User: The target is the rhodanese domain of human M-phase inducer phosphatase 1: LIKEFVIIDCRYPYEYEGGHIKGAVNLHMEEEVEDFLLKKPIVPTDGKRVIVVFHCEFSSERGPRMCRYVRERDRLGNEYPKLHYPELYVLKGGYKEFFMKCQSYCE

The starting nanobody, numbered sequentially along its chain, is: QLQLVESGGGLVQAGGSMRLSCAASGFTFDDYVGWHRQAPGKQRELVAKILYGTITYDDSVKGRFTISRDNTKNTVYLQMNSLKVEDTAVYYCAADTFEGTRLGDYWGQGTQVTVSS

Predicted structure:
Amino acid sequence: LIKEFVIIDCRYPYEYEGGHIKGAVNLHMEEEVEDFLLKKPIVPTDGKRVIVVFHCEFSSERGPRMCRYVRERDRLGNEYPKLHYPELYVLKGGYKEFFMKCQSYCE
Amino acid sequence: QLQLVESGGGLVQAGGSMRLSCAASGFTFDDYVGWHRQAPGKQRELVAKILYGTITYDDSVKGRFTISRDNTKNTVYLQMNSLKVEDTAVYYCAADTFEGTRLGDYWGQGTQVTVSS
């Protein structure tokens, strides 16, 4: 099965413009993330799973907070145990660590 | 194996008080715990939460409800005072915790609170 990955860069726009993971979407405000993920949930092709990965520079504060915000809003919009996004992750080490290890996947 | 169990609900007269408890088994409460409620015919709404030590309440319950936790008993509480008929709902405990990089999601089955006039 093929997974659909959505990478949310929770840093401010100037940080994103200074370098980011290829394909990442820059969403630093809760309203932006809710609009992007939950107002019209992403529904991949049949049989695929959607995996959402959040990060900031170090993934110690902004990323994890946004990840939990999405979970909270998803719970409010669904009857247990349903979630639009049951697979939410935070990128360990953030952009800093990713850039150091995986520069070819950055732009 | 991993579950949340709510208790303490029941029937209470308007103006009364009630304390709900939520016990976790199979994991320890971490950075997020919350209480939600769902009244008949309405959508589930957040009542109170603790996120990274910061407590947030819905405006409709501010000053009347208090969320707290007891880490020695791995239990979260919702103290409800000055209850109104509008507080009638099924109350759900919710928690999440990071298991490595993945955010886990845990909910209880709910406990009924009925406030009579």
């Amino acid at each position: 099965l093929i997974k659909e990955f959505v990478i949310i860069d929770c840093r401010y726009p100037y940080e994103y413009e200074g370098g980011h993971i290829k394909g990442a979407v820059n969403l630093h405000m809760e309203e932006e993330v809710e609009d992007f993920l939950l107002k019209k949930p992403i529904v991949p092709t049949d049989g695929k799973r959607v995996i959402v990965v959040f990060h900031c520079e170090f993934s110690s504060e902004r990323g994890p907070r946004m990840c939990r915000y999405v979970r909270e809003r998803d719970r409010l919009g669904n009857e247990y145990p349903k979630l639009h996004y049951p697979e939410l992750y935070v990128l360990k080490g953030g952009y800093k660590e990713f850039f150091m290890k995986c520069q070819s996947y950055c732009e | 194996q991993l579950q949340l169990v709510e208790s303490g609900g029941g029937l209470v007269q308007a103006g009364g008080s009630m304390r709900l408890s939520c016990a976790a088994s199979g994991f320890t409460f971490d950075d997020y715990v919350g209480w939600h409620r769902q009244a008949p015919g309405k959508q589930r709404e957040l009542v109170a939460k603790i996120l990274y030590g910061t407590i947030t309440y819905d405006d409709s319950v501010k000053g009347r409800f208090t969320i707290s936790r007891d880490n020695t008993k791995n239990t979260v509480y919702l103290q409800m005072n000055s209850l109104k008929v509008e507080d009638t709902a099924v109350y759900y405990c919710a928690a999440d915790t990071f298991e490595g990089t993945r955010l886990g999601d845990y909910w209880g089955q709910g406990t009924q609170v009925t406030v009579s006039s």

Expert: Every structure and every effect on binding here is a computational prediction, not a measurement.

User: What does glutamine in place of Asp105, in the binder's CDR3 loop, do?

Expert: It is predicted to be harmful. Asp105 forms salt bridges with target Arg71 and Arg75, whereas neutral glutamine only touches and hydrogen-bonds to Arg75. Binder Asp96 also loses its bridge to Arg75, so reduced charge pairing may contribute. The starting sequence remains the working design.

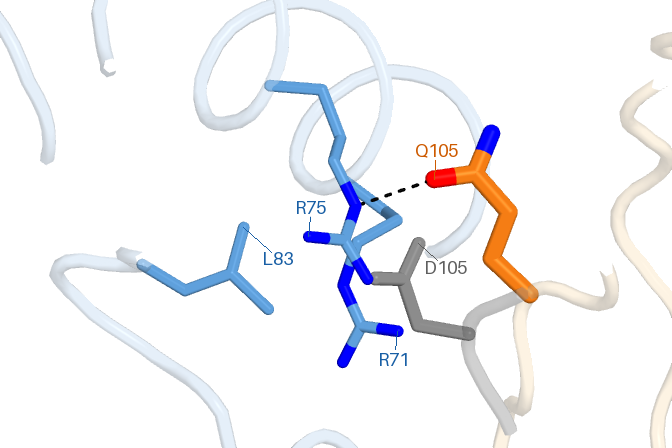
Glutamine in place of Asp105 near target Arg71, Arg75 and Leu83, with the old side chain gray, the new one orange and target residues blue. The close-ups each come from a single predicted structure, whose polar contacts are dashed; the text counts only contacts that most of the models share.

User: And proline in place of Asp105?

Expert: That is predicted to be harmless, but brings no gain and is not kept. Proline gives up the salt bridges and rests against target Leu83, while binder Arg44 gains a hydrogen bond to target Tyr80 and binder Asp96 meets target Arg71. These contacts may offset the loss.

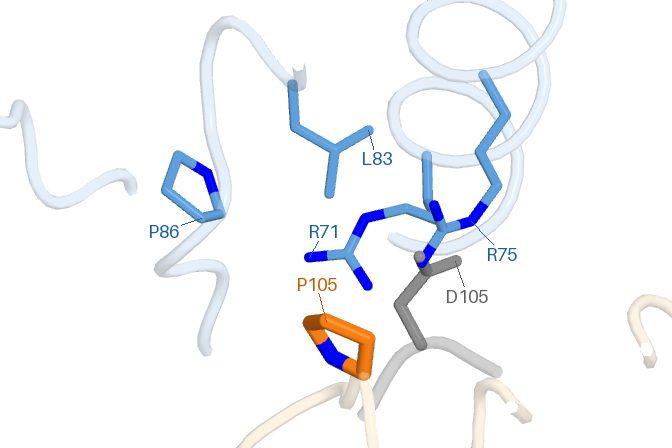
Proline in place of Asp105, with target Arg71, Arg75, Leu83 and Pro86.

User: What about glycine in place of Asp31, in CDR1?

Expert: It comes out far ahead in the prediction and enters the working design. Asp31 only grazes target Arg68, and glycine has no lasting contact, so local contacts do not explain the gain. Elsewhere, binder Leu51, Asp96 and Asp105 settle against target Arg75, Arg71 and Tyr80, respectively. Glycine's flexible backbone may let the nanobody sit differently.

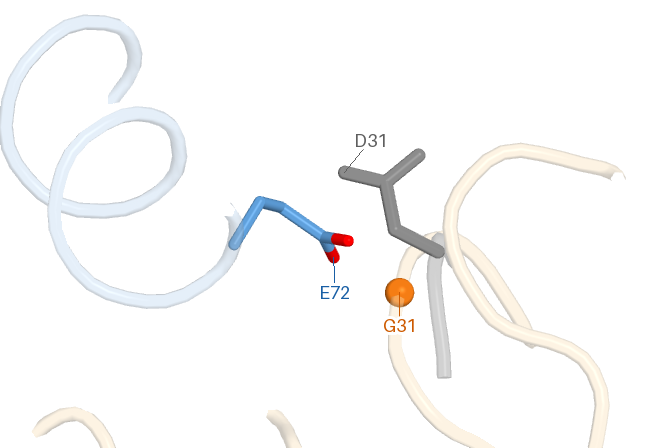
Glycine in place of Asp31, with target Glu72 and the old binder overlaid on the new pose.

User: On that background, how does proline in place of Asp105 fare?

Expert: The predicted effect is negative, so aspartate stays. Here Asp105 lies against target Tyr80 and hydrogen-bonds to it, which proline's side chain cannot do. Proline merely brushes target Arg71 and Arg75, and new Tyr80 contacts from binder His36 and Leu46 apparently fail to compensate. A substitution tolerated in one background can be costly in another.

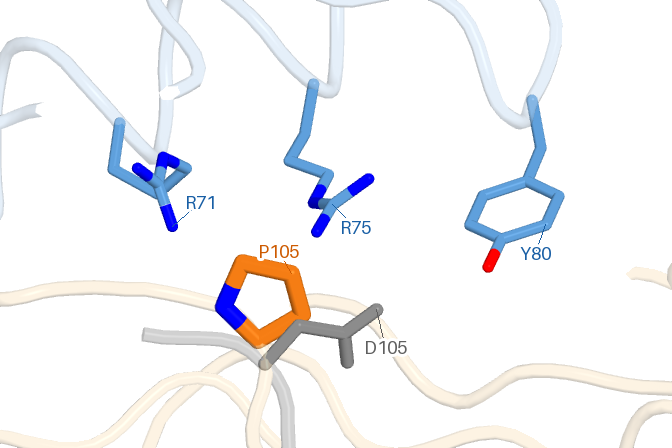
Proline in place of Asp105, with target Arg71, Arg75 and Tyr80.

User: What happens with aspartate in place of Glu99, in CDR3?

Expert: It comes out slightly behind in the prediction and is dropped. Neither residue touches the target consistently. The cost may be indirect, since binder Tyr32, Phe98 and Thr101 lose their packing against target Arg75, Cys67 and Lys92, respectively.

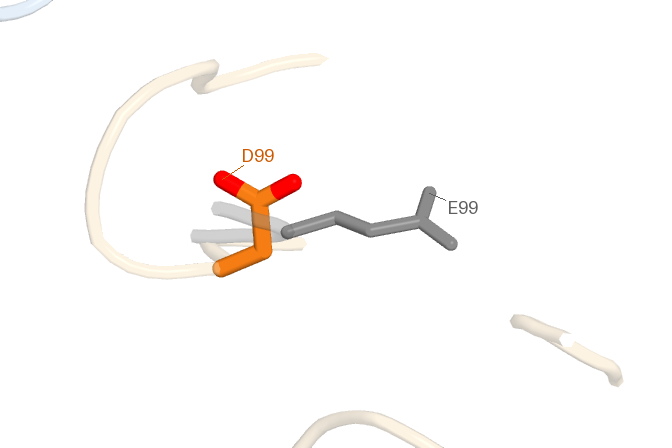
Aspartate in place of Glu99, with no target residue near enough to draw.

User: And leucine in place of Asp96, also in CDR3?

Expert: This is predicted to be helpful and is carried forward. Asp96 forms salt bridges with target Arg71 and Arg75. With leucine the pose shifts: its side chain lies against target Arg68 and Arg71, and its backbone hydrogen-bonds to Arg68. Arginine has a hydrocarbon stem beneath its charged tip, which may explain why a nonpolar partner suits this spot.

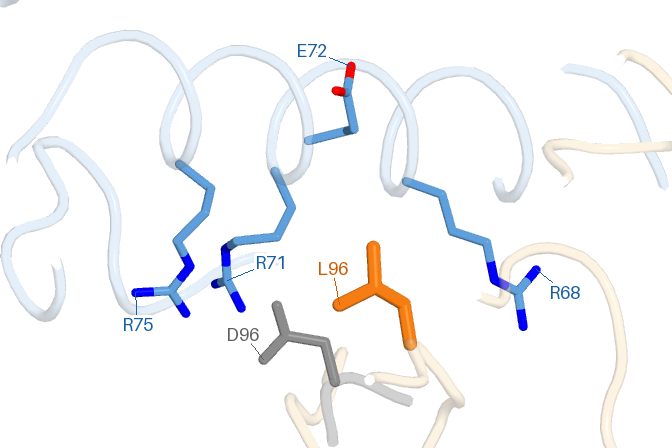
Leucine in place of Asp96, with target Arg68, Arg71, Glu72 and Arg75.

User: How about lysine in place of Arg102, in the same loop?

Expert: The predicted effect is neutral, and arginine stays. Both residues lean on target Tyr89, but lysine lacks arginine's salt bridge to target Glu87, suggesting that this bridge adds little.

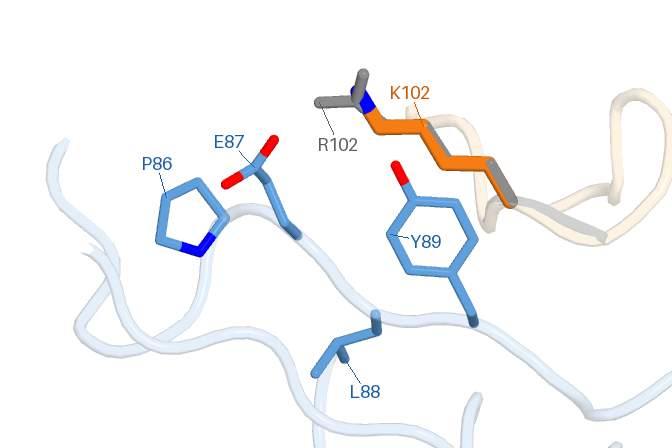
Lysine in place of Arg102, with target Pro86, Glu87, Leu88 and Tyr89.

User: What does a round with lysine in place of Tyr32, in CDR1, and phenylalanine in place of Leu103, in CDR3, give?

Expert: The pair comes out far behind in the prediction, and neither is kept. Beforehand, Tyr32 touches target Glu72, while Leu103 nestles among target Cys67, Arg68, Arg71 and Leu88 and pairs its backbone with Leu88. Afterwards the binder cannot be placed reliably. Phenylalanine may be too bulky for that niche, but either substitution could be responsible.

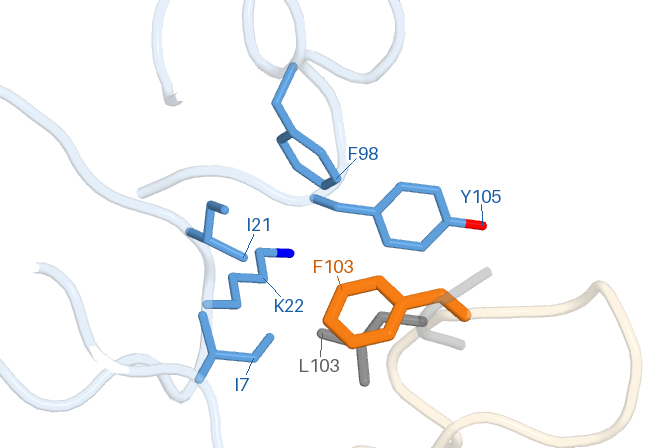
Phenylalanine in place of Leu103, with the old binder overlaid on the new pose and the target's Ile7, Ile21, Lys22, Phe98 and Tyr105.

User: What about isoleucine in place of the binder's Phe98, in CDR3?

Expert: It is predicted to be very harmful and is discarded. The phenylalanine ring covers target Pro64, Cys67, Arg68 and Val90, which isoleucine only skims. Nearby, binder Thr101 and Leu103 also lose some packing. This largely nonpolar patch seems to need the ring's reach and shape as well as its hydrophobicity.

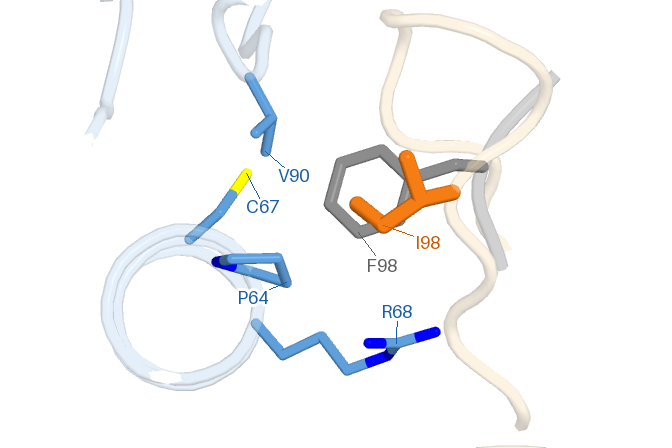
Isoleucine in place of Phe98, with target Pro64, Cys67, Arg68 and Val90.

User: And aspartate in place of Leu51, in CDR2, together with tyrosine in place of Leu96?

Expert: The predicted effect is slightly positive, and both join the working design. Leu51 hardly reaches the target, whereas aspartate forms a salt bridge with target Arg68, as binder Asp30 loses its own. Tyr96 lacks leucine's backbone hydrogen bond but keeps the packing against target Arg68 and Arg71 and extends it to Glu72. Binder Tyr32 also gains contact with Arg68 and a hydrogen bond to Glu72. Charge pairing and a broader side chain could each help, so neither substitution earns the credit alone.

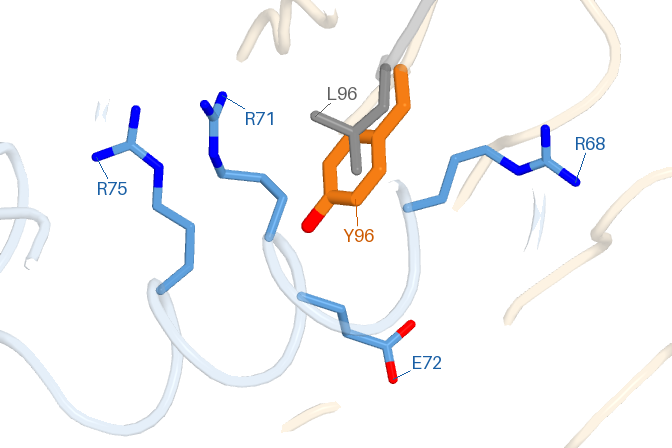
Tyrosine in place of Leu96, with target Arg68, Arg71, Glu72 and Arg75.

User: What does glutamine in place of Tyr32 do?

Expert: It comes out behind in the prediction, so tyrosine stays. Glutamine preserves the hydrogen bond to target Glu72 but not the packing against Arg68, and binder Thr101 and Trp107 lose packing too. The ring probably contributes something a hydrogen bond cannot replace.

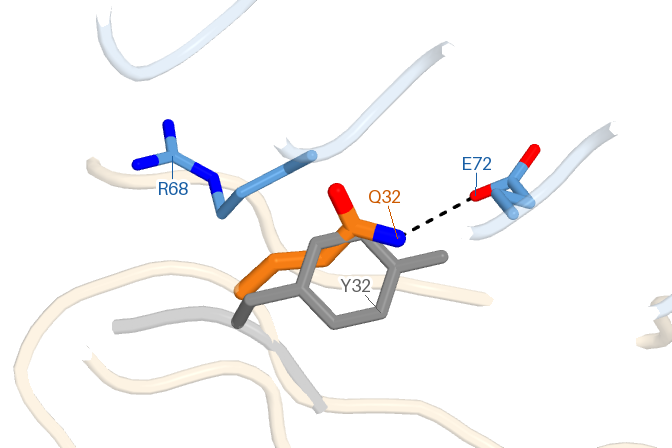
Glutamine in place of Tyr32, with target Arg68 and Glu72.

User: How about glutamine in place of both Gly104 and Asp105, in CDR3?

Expert: The predicted effect is strongly negative, and the working design stands. Gly104 lightly touches target Arg71, while its replacement finds no stable partner. Gln105 trades salt bridges with target Arg71 and Arg75 for a hydrogen bond to Arg75. Lost charge and lost backbone freedom may both matter, but this round cannot separate them.

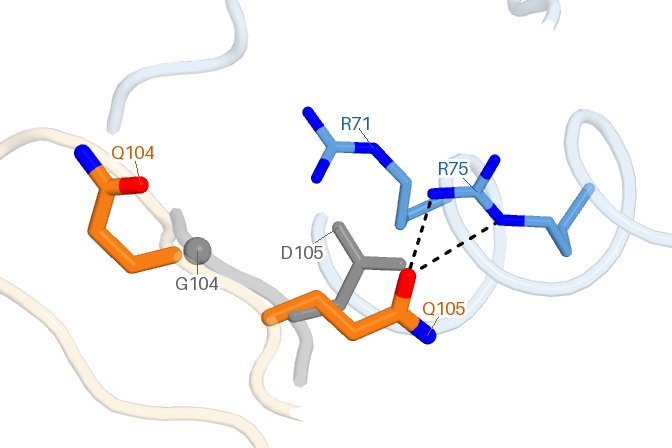
Glutamines in place of Gly104 and Asp105, with target Arg71 and Arg75.

User: And threonine in place of Asp51, with tyrosine in place of Arg102?

Expert: Together they are predicted to be harmful and are left out. Threonine loses the salt bridge to target Arg68 and only grazes Glu72. Tyrosine still rests on target Tyr89 but lacks the hydrogen bond that Arg102 makes here to the target's Pro86 backbone. Binder Tyr32 and Tyr96 also slip off Arg68, although binder Asp30 regains its bridge. Either substitution could account for the decline.

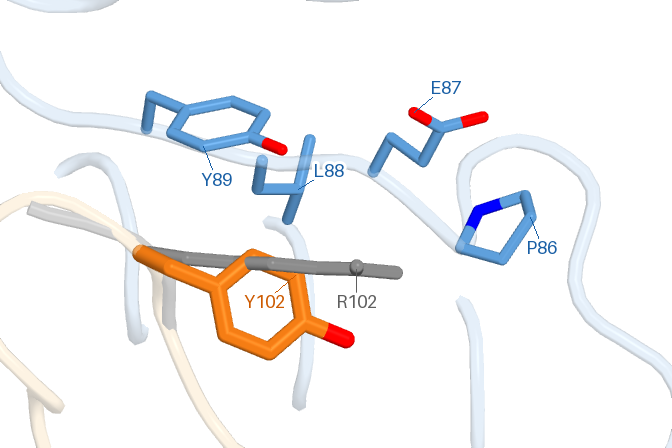
Tyrosine in place of Arg102, with target Pro86, Glu87, Leu88 and Tyr89.

User: What about aspartate in place of the binder's Phe98?

Expert: It comes out behind in the prediction, and phenylalanine stays. Packing against target Pro64, Cys67 and Val90 gives way to a faint contact with Arg68. Like isoleucine, this short, charged side chain appears unable to cover the patch.

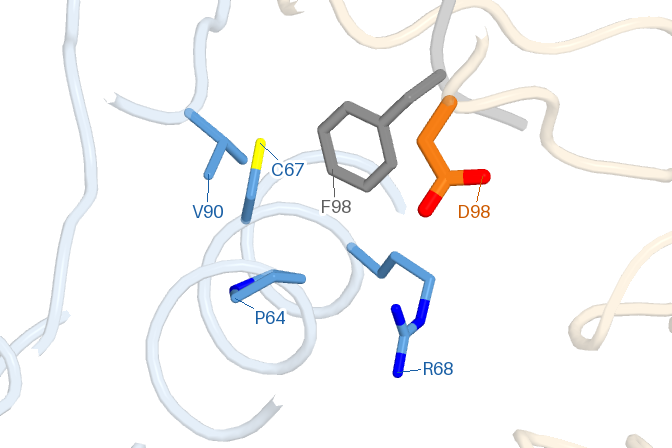
Aspartate in place of Phe98, with target Pro64, Cys67, Arg68 and Val90.

User: Which design is best overall?

Expert: It carries glycine in place of Asp31, aspartate in place of Leu51 and tyrosine in place of Asp96. It comes out far ahead of the start in the prediction, with a confidently modelled interface.

Its sequence is: QLQLVESGGGLVQAGGSMRLSCAASGFTFDGYVGWHRQAPGKQRELVAKIDYGTITYDDSVKGRFTISRDNTKNTVYLQMNSLKVEDTAVYYCAAYTFEGTRLGDYWGQGTQVTVSS

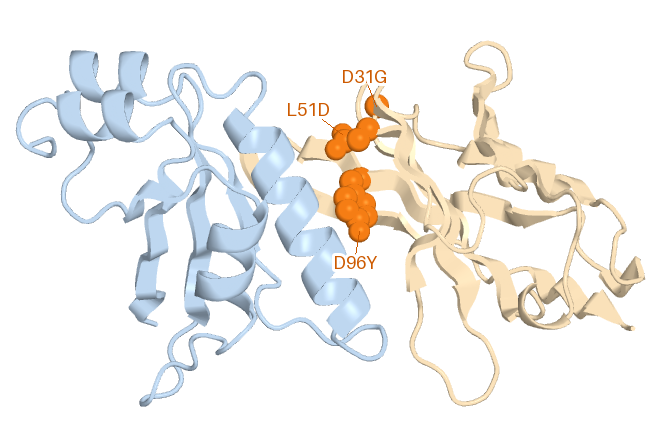
The final complex, with the target pale blue, the binder pale orange and side chains that differ from the start as orange spheres.

User: What does this target want from a binder?

Expert: The predictions favor an interface carried mainly by CDR3. Binder Phe98 puts a ring over target Pro64, Cys67 and Val90, with binder Leu103 filling the neighboring niche. The backbones of binder Thr101 and Leu103 pair with target Val90 and Leu88, and either arginine or lysine at binder position 102 can lie against target Tyr89.

Around target Arg68, Arg71, Glu72 and Arg75, they favor packing combined with acidic partners: on the binder, tyrosine at 32, leucine or tyrosine at 96, and aspartate at 105, with aspartate at 51 supported only alongside Tyr96. They also strongly prefer glycine to aspartate at 31, probably for an indirect reason.

The predictions argue against removing the binder's rings at 32 or 98 and against glutamine at 105, while proline there depends on the background. Lys32 with Phe103, Gln104 with Gln105, and Thr51 with Tyr102 are disfavored as pairs.